Changing an antibody Fv against a HicB family antitoxin

The target is the type II toxin-antitoxin system HicB family antitoxin from Rossellomorea marisflavi, possibly a single domain of it: MSSVIYKYYAVIEEEQEEDGSSAFIVSFPDLDNVFTDGDTLEEAVKHAWEVLVSMLWICEEDGTPFSPPSPVSTLKDRLKEGDSLVLIEVDTDKDGLE

The starting Fv, with heavy (H:) and light (L:) chains each numbered sequentially, is: VH: EVQLQESGPSLVKPSQTLSLTCSVTGDSKDSNYDSWIRKFPGNKLEYMGYIHKEFDDYYHPSLKSRISITRDTSKNQHYLQLSSVTTEDTATYYCANNLPKYWGEGTLVTVSA VL: DIVLTQSPATLSVTPGDSVSLSCRASQSLFRFLHWYQQKSHESPRLLIKYTDTLTSGIPSRFSGSGSGTDFTLSINSVETEDFGMYFCQQLFMSGNTFGGGTKLEIK

Here is the predicted structure of the unmutated complex.
Amino acid sequence: MSSVIYKYYAVIEEEQEEDGSSAFIVSFPDLDNVFTDGDTLEEAVKHAWEVLVSMLWICEEDGTPFSPPSPVSTLKDRLKEGDSLVLIEVDTDKDGLE
Amino acid sequence: EVQLQESGPSLVKPSQTLSLTCSVTGDSKDSNYDSWIRKFPGNKLEYMGYIHKEFDDYYHPSLKSRISITRDTSKNQHYLQLSSVTTEDTATYYCANNLPKYWGEGTLVTVSA
Amino acid sequence: DIVLTQSPATLSVTPGDSVSLSCRASQSLFRFLHWYQQKSHESPRLLIKYTDTLTSGIPSRFSGSGSGTDFTLSINSVETEDFGMYFCQQLFMSGNTFGGGTKLEIK
């Protein structure tokens, strides 16, 4: 029996709010319409994990195809100064199927 | 302070293309997501779509054949084009960025013969 | 497509009352539901993101709860400035959608 484990890079971009605080905007270069945010980098990473596992679980249930993850080398050229690139690992059998 | 302002025609004839501009001013320079939302008579909101600076676009399925969202980062502007409008496209149009947190003031567009 | 159904469509209350507004989704949204307020002649304003996280500057009388398909926005001791429209919104692969709204009005 094999576990279904996915590893996708999230790009996290920091934006300044009007009150001087930061917002951390999360996107997934390889997945359409998969994004979220957080008030801190740690929160944004947690939300990235949640949205990724939830979206991939739905795609598996619906039979909707999704792009495979890109090698990190192809993503680095697309980042802007200050962006964070974070590897998110999810297991749709273990994390999304309760 | 980040401010978004819609501009464009307030009256468009059926079958024409609606073109709106969103201008962003203030401290926020580069929006990650540039989006458009509209509010119909009767207080119904519709998320029309977004574009991301680098990665993905999204358009509401009912609008996919008629909508285009584009941007000019050198001018801090993004644009809505909606072709083949009908009276059912009469709405207040808002530009926005992010999820969306910053909204423009909205502009009423009436589609009428 | 994910459908968001808000109820009631209109809620008439007296200032000082506590109220709950419902948003139900046609499929699980996990925690990915947001609440907006729109007062007359104003743009929408984000109140709560991700079910229960209050946006900076929003009074603590607002709170959110729920998960999966059933979500609630609660207002403890409604103030006169709270009257207006309230919308729920979801962010998933099927696209962003808004609920039909609940009008909170003075009785």
């Amino acid at each position: 029996m094999s576990s279904v484990i996915y590893k996708y890079y999230a790009v996290i971009e920091e934006e300044q709010e009007e009150d001087g605080s930061s917002a951390f905007i999360v996107s997934f270069p390889d997945l359409d319409n998969v994004f979220t945010d957080g008030d801190t980098l740690e929160e944004a990473v947690k939300h990235a994990w949640e949205v990724l596992v939830s979206m991939l679980w739905i795609c598996e249930e619906d039979g909707t195809p999704f792009s495979p993850p890109s090698p990190v080398s192809t993503l680095k050229d697309r980042l802007k100064e200050g962006d964070s690139l974070v590897l998110i690992e999810v297991d749709t059998d273990k994390d999304g199927l309760e | 302070e980040v401010q978004l302002q819609e501009s464009g025609p307030s009256l468009v004839k059926p079958s024409q293309t609606l073109s709106l501009t969103c201008s962003v001013t203030g401290d926020s320079k580069d929006s990650n997501y540039d989006s458009w939302i509209r509010k119909f008579p009767g207080n119904k909101l519709e998320y029309m779509g977004y574009i991301h600076k680098e990665f993905d676009d999204y358009y509401h399925p009912s609008l996919k054949s008629r909508i285009s969202i584009t941007r000019d980062t050198s001018k801090n502007q993004h644009y809505l084009q909606l072709s083949s409008v009908t009276t059912e496209d009469t709405a207040t149009y808002y530009c926005a960025n992010n999820l969306p947190k910053y909204w423009g003031e909205g502009t009423l567009v009436t589609v009428s013969a | 497509d994910i459908v968001l159904t808000q109820s009631p469509a209109t809620l008439s209350v007296t200032p000082g009352d506590s109220v709950s507004l419902s948003c139900r989704a046609s499929q699980s949204l996990f925690r990915f539901l947001h609440w907006y307020q729109q007062k007359s002649h104003e743009s929408p304003r984000l109140l709560i993101k991700y079910t229960d996280t209050l946006t900076s500057g929003i009074p603590s009388r607002f709170s959110g709860s729920g998960s999966g398909t059933d979500f609630t926005l609660s207002i403890n001791s409604v103030e006169t400035e709270d009257f207006g429209m309230y919308f729920c919104q979801q962010l998933f692969m099927s696209g962003n959608t808004f609920g039909g709204g609940t009008k909170l009005e003075i009785k």

All structures and binding effects described here are predicted by computation, not measured in a laboratory.

The first mutant is L:Phe92Ile, and the modelled interaction gets weaker. In the parent, here the starting Fv, this CDR-L3 ring rests on the target's helical Ser54, Met55 and Ile58, while its backbone hydrogen-bonds to Asn33. Isoleucine may cover that patch less well in this setting, but the mutant's placement is too uncertain to tell.

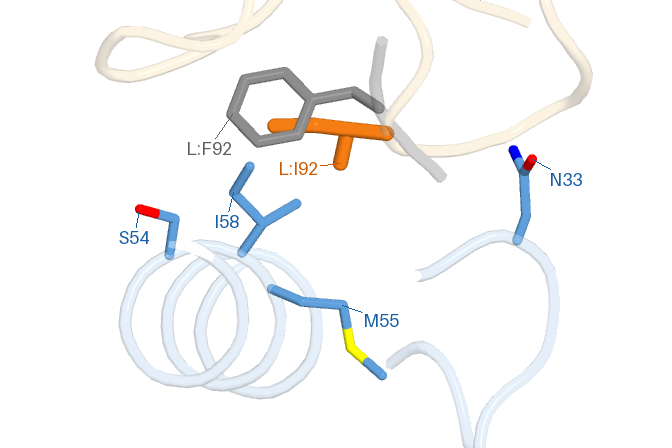
L:Phe92Ile near target Asn33, Ser54, Met55 and Ile58, with the old side chain gray, the new one orange and target residues blue. Dashes in these pictures mark polar contacts in a single prediction; a bond that most other predictions lack is treated as absent in the text.

With H:His52Asp + L:Phe92Leu + L:Met93Thr, the modelled interaction weakens. The parent's H:His52 only grazes target Glu13 and Ser27, while L:Met93 lies against Met55 and Cys59. Aspartate could repel Glu13, and both light-chain changes trim nonpolar surface, but no reliable pose emerges to test either idea.

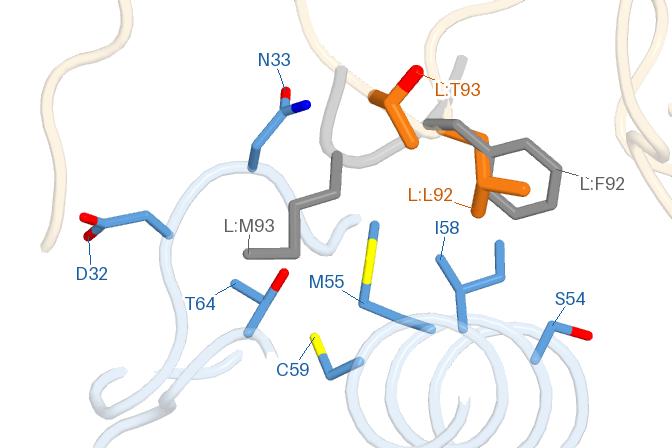
L:Phe92Leu and L:Met93Thr near target Asn33, Met55, Ile58 and Cys59.

H:Phe55Gly + L:Phe30Ile + L:Met93Thr makes the modelled interaction much weaker. In the parent, H:Phe55 of CDR-H2 nestles among target Val11, Ser27, Pro29 and Arg78, and L:Phe30 of CDR-L1 meets Ser54 and Ile58. Shrinking three hydrophobic side chains at once is plausibly costly, though the new contacts cannot be established.

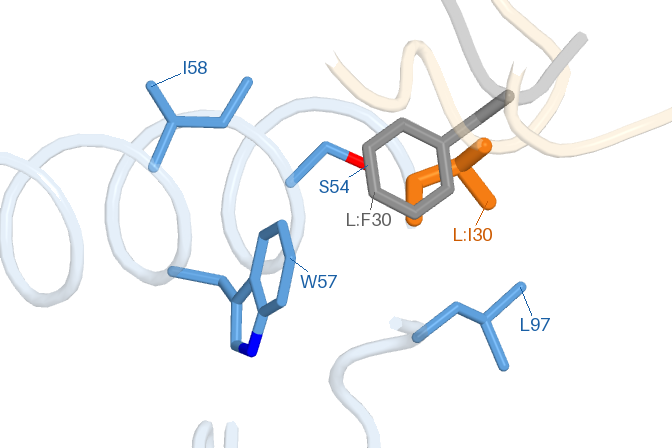
L:Phe30Ile beside target Ser54, Trp57 and Ile58.

For L:Arg31Leu, the modelled interaction gets weaker. This CDR-L1 arginine hardly reaches target Glu50, and the mutant has no dependable pose, so contacts explain little. Positive charge may help at a distance against this acidic target.

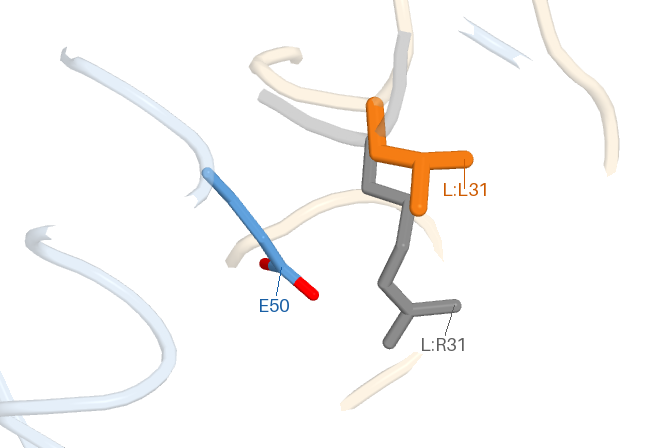
L:Arg31Leu with target Glu50.

L:Ser94Gly leaves the modelled interaction about the same. The CDR-L3 serine only brushes target Asn33, and glycine makes no lasting contact, so there seems little to lose. The parent stays.

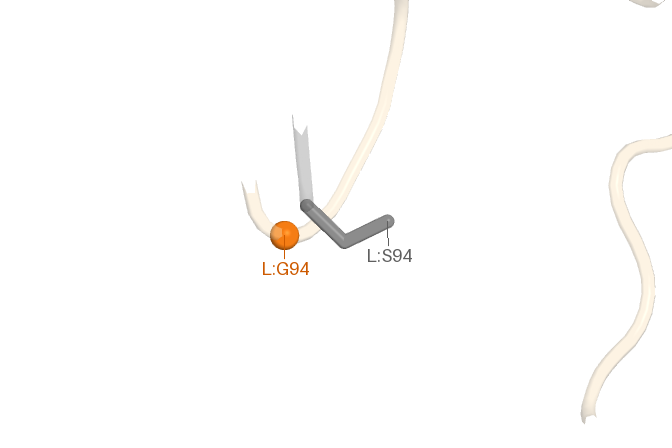
L:Ser94Gly, with no target residue close enough to be drawn.

The modelled interaction weakens with H:Phe55Glu. A charged group replaces the ring lying against target Val11 and Pro29. Burying a carboxylate there would be unfavorable even with Arg78 nearby, although this mutant cannot be placed with confidence.

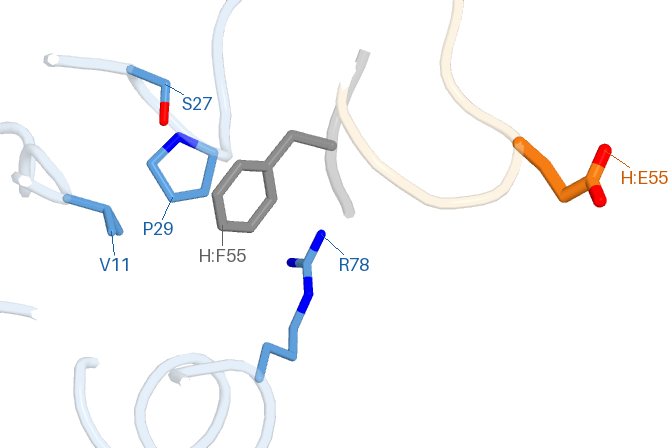
H:Phe55Glu laid onto the parent's pose, with target Val11, Ser27, Pro29 and Arg78.

With H:Tyr33His + H:Lys53Arg + L:Phe92Ile + L:Ser94Gly, the modelled interaction gets stronger. In CDR-H1, H:His33 keeps the tyrosine's contact with target Phe35 but releases Ile25. H:Arg53 has no steady partner in this model, whereas the lysine leaned on Lys80. L:Ile92 retains Ser54 and Ile58 but loses Met55 and the bond to Asn33, which L:Gly94 just skims.

Elsewhere, H:Ser31 gains a hydrogen bond to target Glu13, and H:Asp56 no longer crowds the like-charged Asp32. These shifts may help, but no single change can take the credit. L:Phe92Ile was unfavorable alone, so context evidently matters. This mutant becomes the parent.

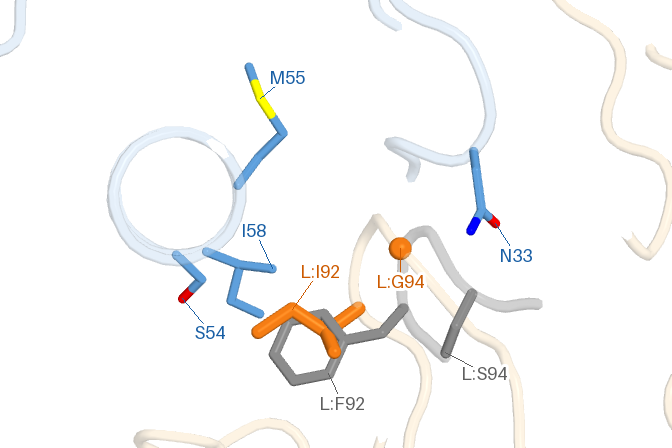
L:Phe92Ile and L:Ser94Gly near target Asn33, Ser54, Met55 and Ile58.

L:Phe32His strengthens the modelled interaction. The CDR-L1 phenylalanine sat against target Glu50, Val51 and Ser54. Histidine keeps the first two, adds His47, and hydrogen-bonds to Thr36 and Glu50. A ring with polar nitrogens probably suits this partly polar site because it can both pack and satisfy nearby oxygens. The change is carried forward into the parent.

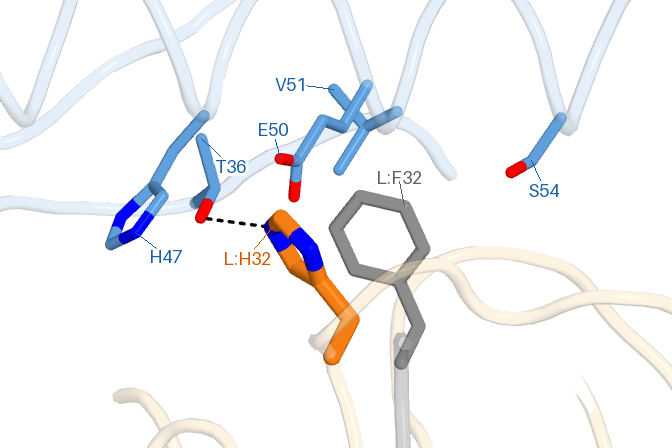
L:Phe32His among target Thr36, His47, Glu50, Val51 and Ser54.

After H:Phe55Asn, the modelled interaction is essentially unchanged. Asparagine gives up the ring's contacts with target Val11, Ser27, Pro29 and Arg78, while L:Gln27 newly meets Ile58. The contacts do not explain why this costs so little, but the ring appears dispensable in this parent. The change is not kept.

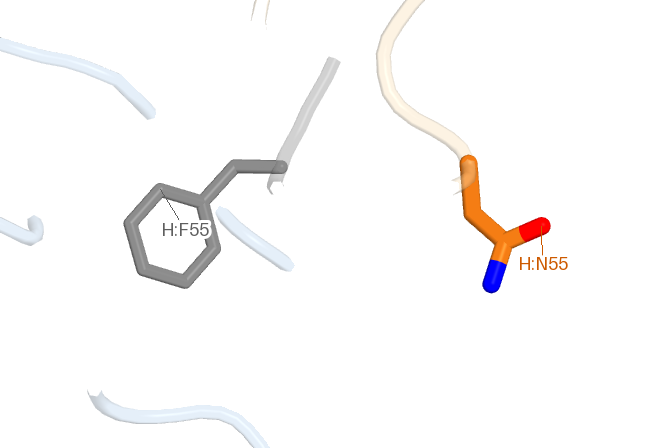
H:Phe55Asn, with the old binder laid onto the new pose and no target residue close enough to be drawn.

H:Asp30Thr + L:Leu91Ser + L:Gly95Leu has no clear effect on the modelled interaction. H:Thr30 grazes target Glu15, where aspartate had no stable contact. In CDR-L3, L:Ser91 largely surrenders the leucine's packing on Phe35, while position 95 gains a backbone hydrogen bond to Asn33. H:Ser31 loses its bonds to Glu13 and Glu15. Gains and losses may cancel, and the parent stands.

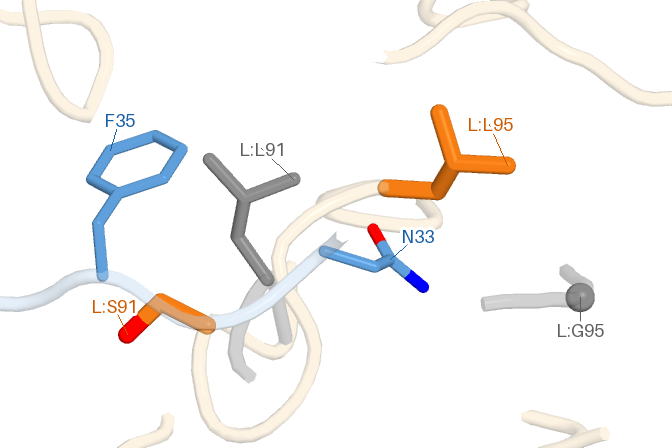
L:Leu91Ser and L:Gly95Leu with target Asn33 and Phe35.

The modelled interaction becomes far weaker with H:Lys29Val + H:Ser31Arg + H:Phe55Gly + H:Asp57Ala. Valine loses the lysine's hold on target Glu15 and the Gln16 backbone. Arginine scarcely touches those residues, whereas the small serine hydrogen-bonded to Glu13 and Glu15, so opposite charge alone seems insufficient. H:Gly55 loses the ring's packing, and H:Ala57 loses a backbone bond to Asn33 along with an unfavorable approach to Asp32. Since asparagine was tolerated at 55, the missing ring need not be the cause.

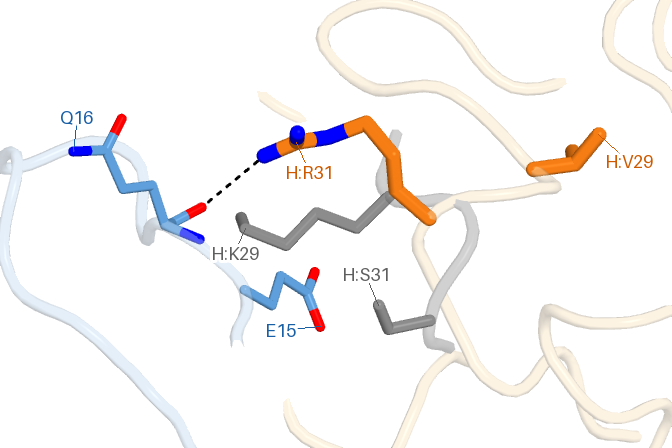
H:Ser31Arg and H:Lys29Val near target Glu15 and Gln16, with the old binder laid onto the new pose.

H:Arg53Asn + H:Glu54Ile + H:Tyr58Gln + L:Tyr50Asn greatly weakens the modelled interaction. In the present parent, H:Arg53 forms salt bridges with target Glu13 and Asp83, and H:Glu54 forms one with Arg78. All three vanish, although isoleucine still lies against Arg78. H:Gln58 trades packing on Asn33 for hydrogen bonds to that loop's backbone. In CDR-L2, L:Tyr50 engaged Thr36, Asp37 and His47, while the shorter asparagine keeps just a bond to Asp37. Lost charge pairs and aromatic packing are plausible causes, and the whole pose also shifts.

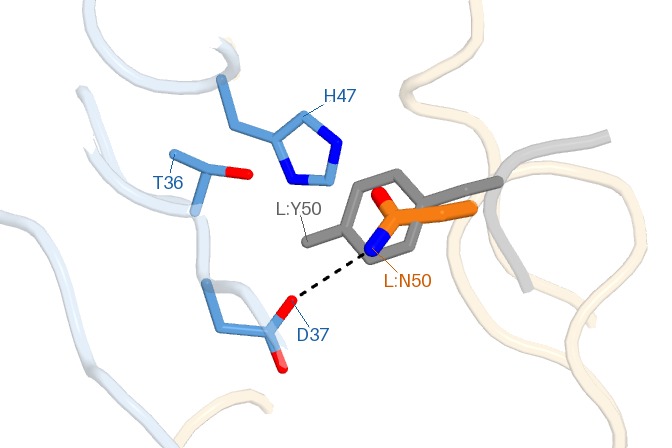
L:Tyr50Asn beside target Thr36, Asp37 and His47.

For H:His52Ala + H:Arg53Tyr + H:Asp56Val + L:Met93Phe, the modelled interaction is much weaker. Alanine drops the histidine's hydrogen bond to target Glu13, and tyrosine bonds to Lys80 but forfeits the arginine's salt bridges. Position 56 remains marginal. L:Phe93 extends the methionine's contact with Ile58 to Met55 and Cys59. H:Ser31 also lets go of Glu13, suggesting that added hydrophobic contact cannot offset stripping this glutamate of partners.

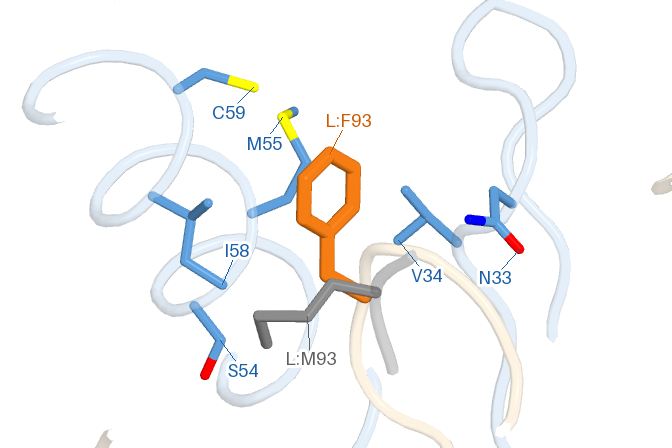
L:Met93Phe near target Met55, Ile58 and Cys59.

With H:Phe55Leu + H:Asp56His + L:Tyr50Arg, the modelled interaction gets weaker. Leucine keeps the ring's contacts except target Ser27, and histidine bonds to the Pro29 backbone, where aspartate had only glancing contacts. L:Arg50 gains salt bridges to Asp37 and Asp39 but loses the tyrosine's bond to Thr36. H:Lys29 and H:Ser31 lose contacts with Glu15 and Glu13, respectively. The contacts give no clear reason for the outcome, though exposed salt bridges often contribute little.

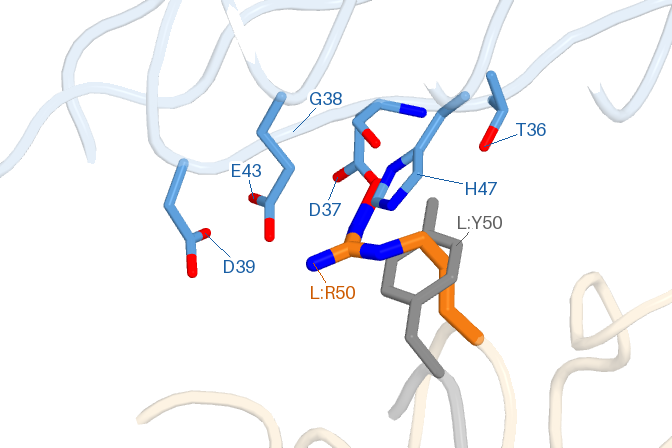
L:Tyr50Arg with target Thr36, Asp37, Asp39 and His47.

H:Asn32Gly + L:Leu91Ser + L:Asn96Arg makes the modelled interaction stronger. Neither asparagine had a steady target contact in the parent. H:Gly32 now hydrogen-bonds through its backbone to target Glu13 and Glu15, perhaps because glycine lets CDR-H1 settle closer, although H:Ser31 and H:Arg53 release Glu13. L:Ser91 again withdraws from Phe35, but L:Arg96 lies against that residue and bonds to its backbone. The smaller serine may make room for the arginine, though their effects are not separated. In CDR-H3, H:Asn98 and H:Tyr102 gain bonds to Glu15 and Glu17, respectively. All three changes are kept.

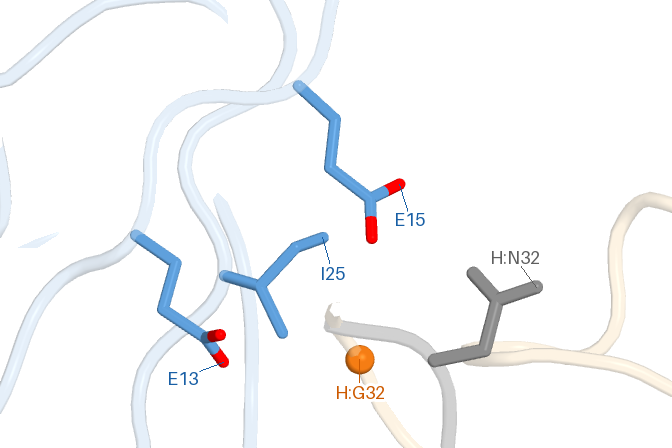
H:Asn32Gly near target Glu13, Glu15 and Ile25.

This mutant is the best overall, with a confidently modelled interface and a predicted interaction far stronger than the starting Fv's. It carries H:Tyr33His + H:Lys53Arg + L:Phe92Ile + L:Ser94Gly, then L:Phe32His, then H:Asn32Gly + L:Leu91Ser + L:Asn96Arg.

Its sequence is: VH: EVQLQESGPSLVKPSQTLSLTCSVTGDSKDSGHDSWIRKFPGNKLEYMGYIHREFDDYYHPSLKSRISITRDTSKNQHYLQLSSVTTEDTATYYCANNLPKYWGEGTLVTVSA VL: DIVLTQSPATLSVTPGDSVSLSCRASQSLFRHLHWYQQKSHESPRLLIKYTDTLTSGIPSRFSGSGSGTDFTLSINSVETEDFGMYFCQQSIMGGRTFGGGTKLEIK

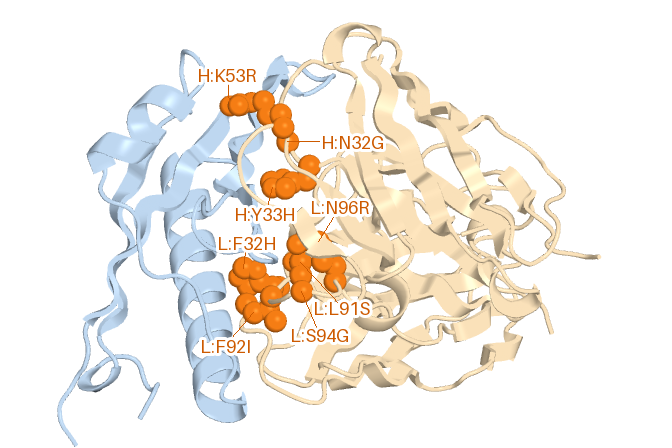
The final complex, with the target pale blue, the binder pale orange and side chains that differ from the start as orange spheres.

The predictions favor a binder that supplies hydrogen-bond donors to the target's acidic Glu13, Glu15 and Glu17, here through small H:Ser31 and H:Gly32, together with H:His52, H:Asn98 and H:Tyr102. Complementary charges pair H:Lys101 with Glu17, H:Arg53 with Asp83, H:Glu54 with Arg78 and L:Lys49 with Asp39. Around target Phe35, Thr36, Asp37 and Glu50, they favor side chains that both pack and hydrogen-bond: H:His33, H:Tyr50, L:Tyr50, L:Arg96 and L:His32, the only gain isolated by a single change. Nonpolar L:Phe30, L:Ile92 and L:Met93 cover the helix from Trp49 to Ile58.

The predictions argue against glutamate at H:55, although neutral asparagine is tolerated, and against trading L:Arg31 for leucine. Less certainly, since the changes came in groups, they discourage replacing L:Tyr50, shrinking several hydrophobic contacts together, or removing the heavy chain's polar partners for Glu13 and Glu15 without supplying new ones.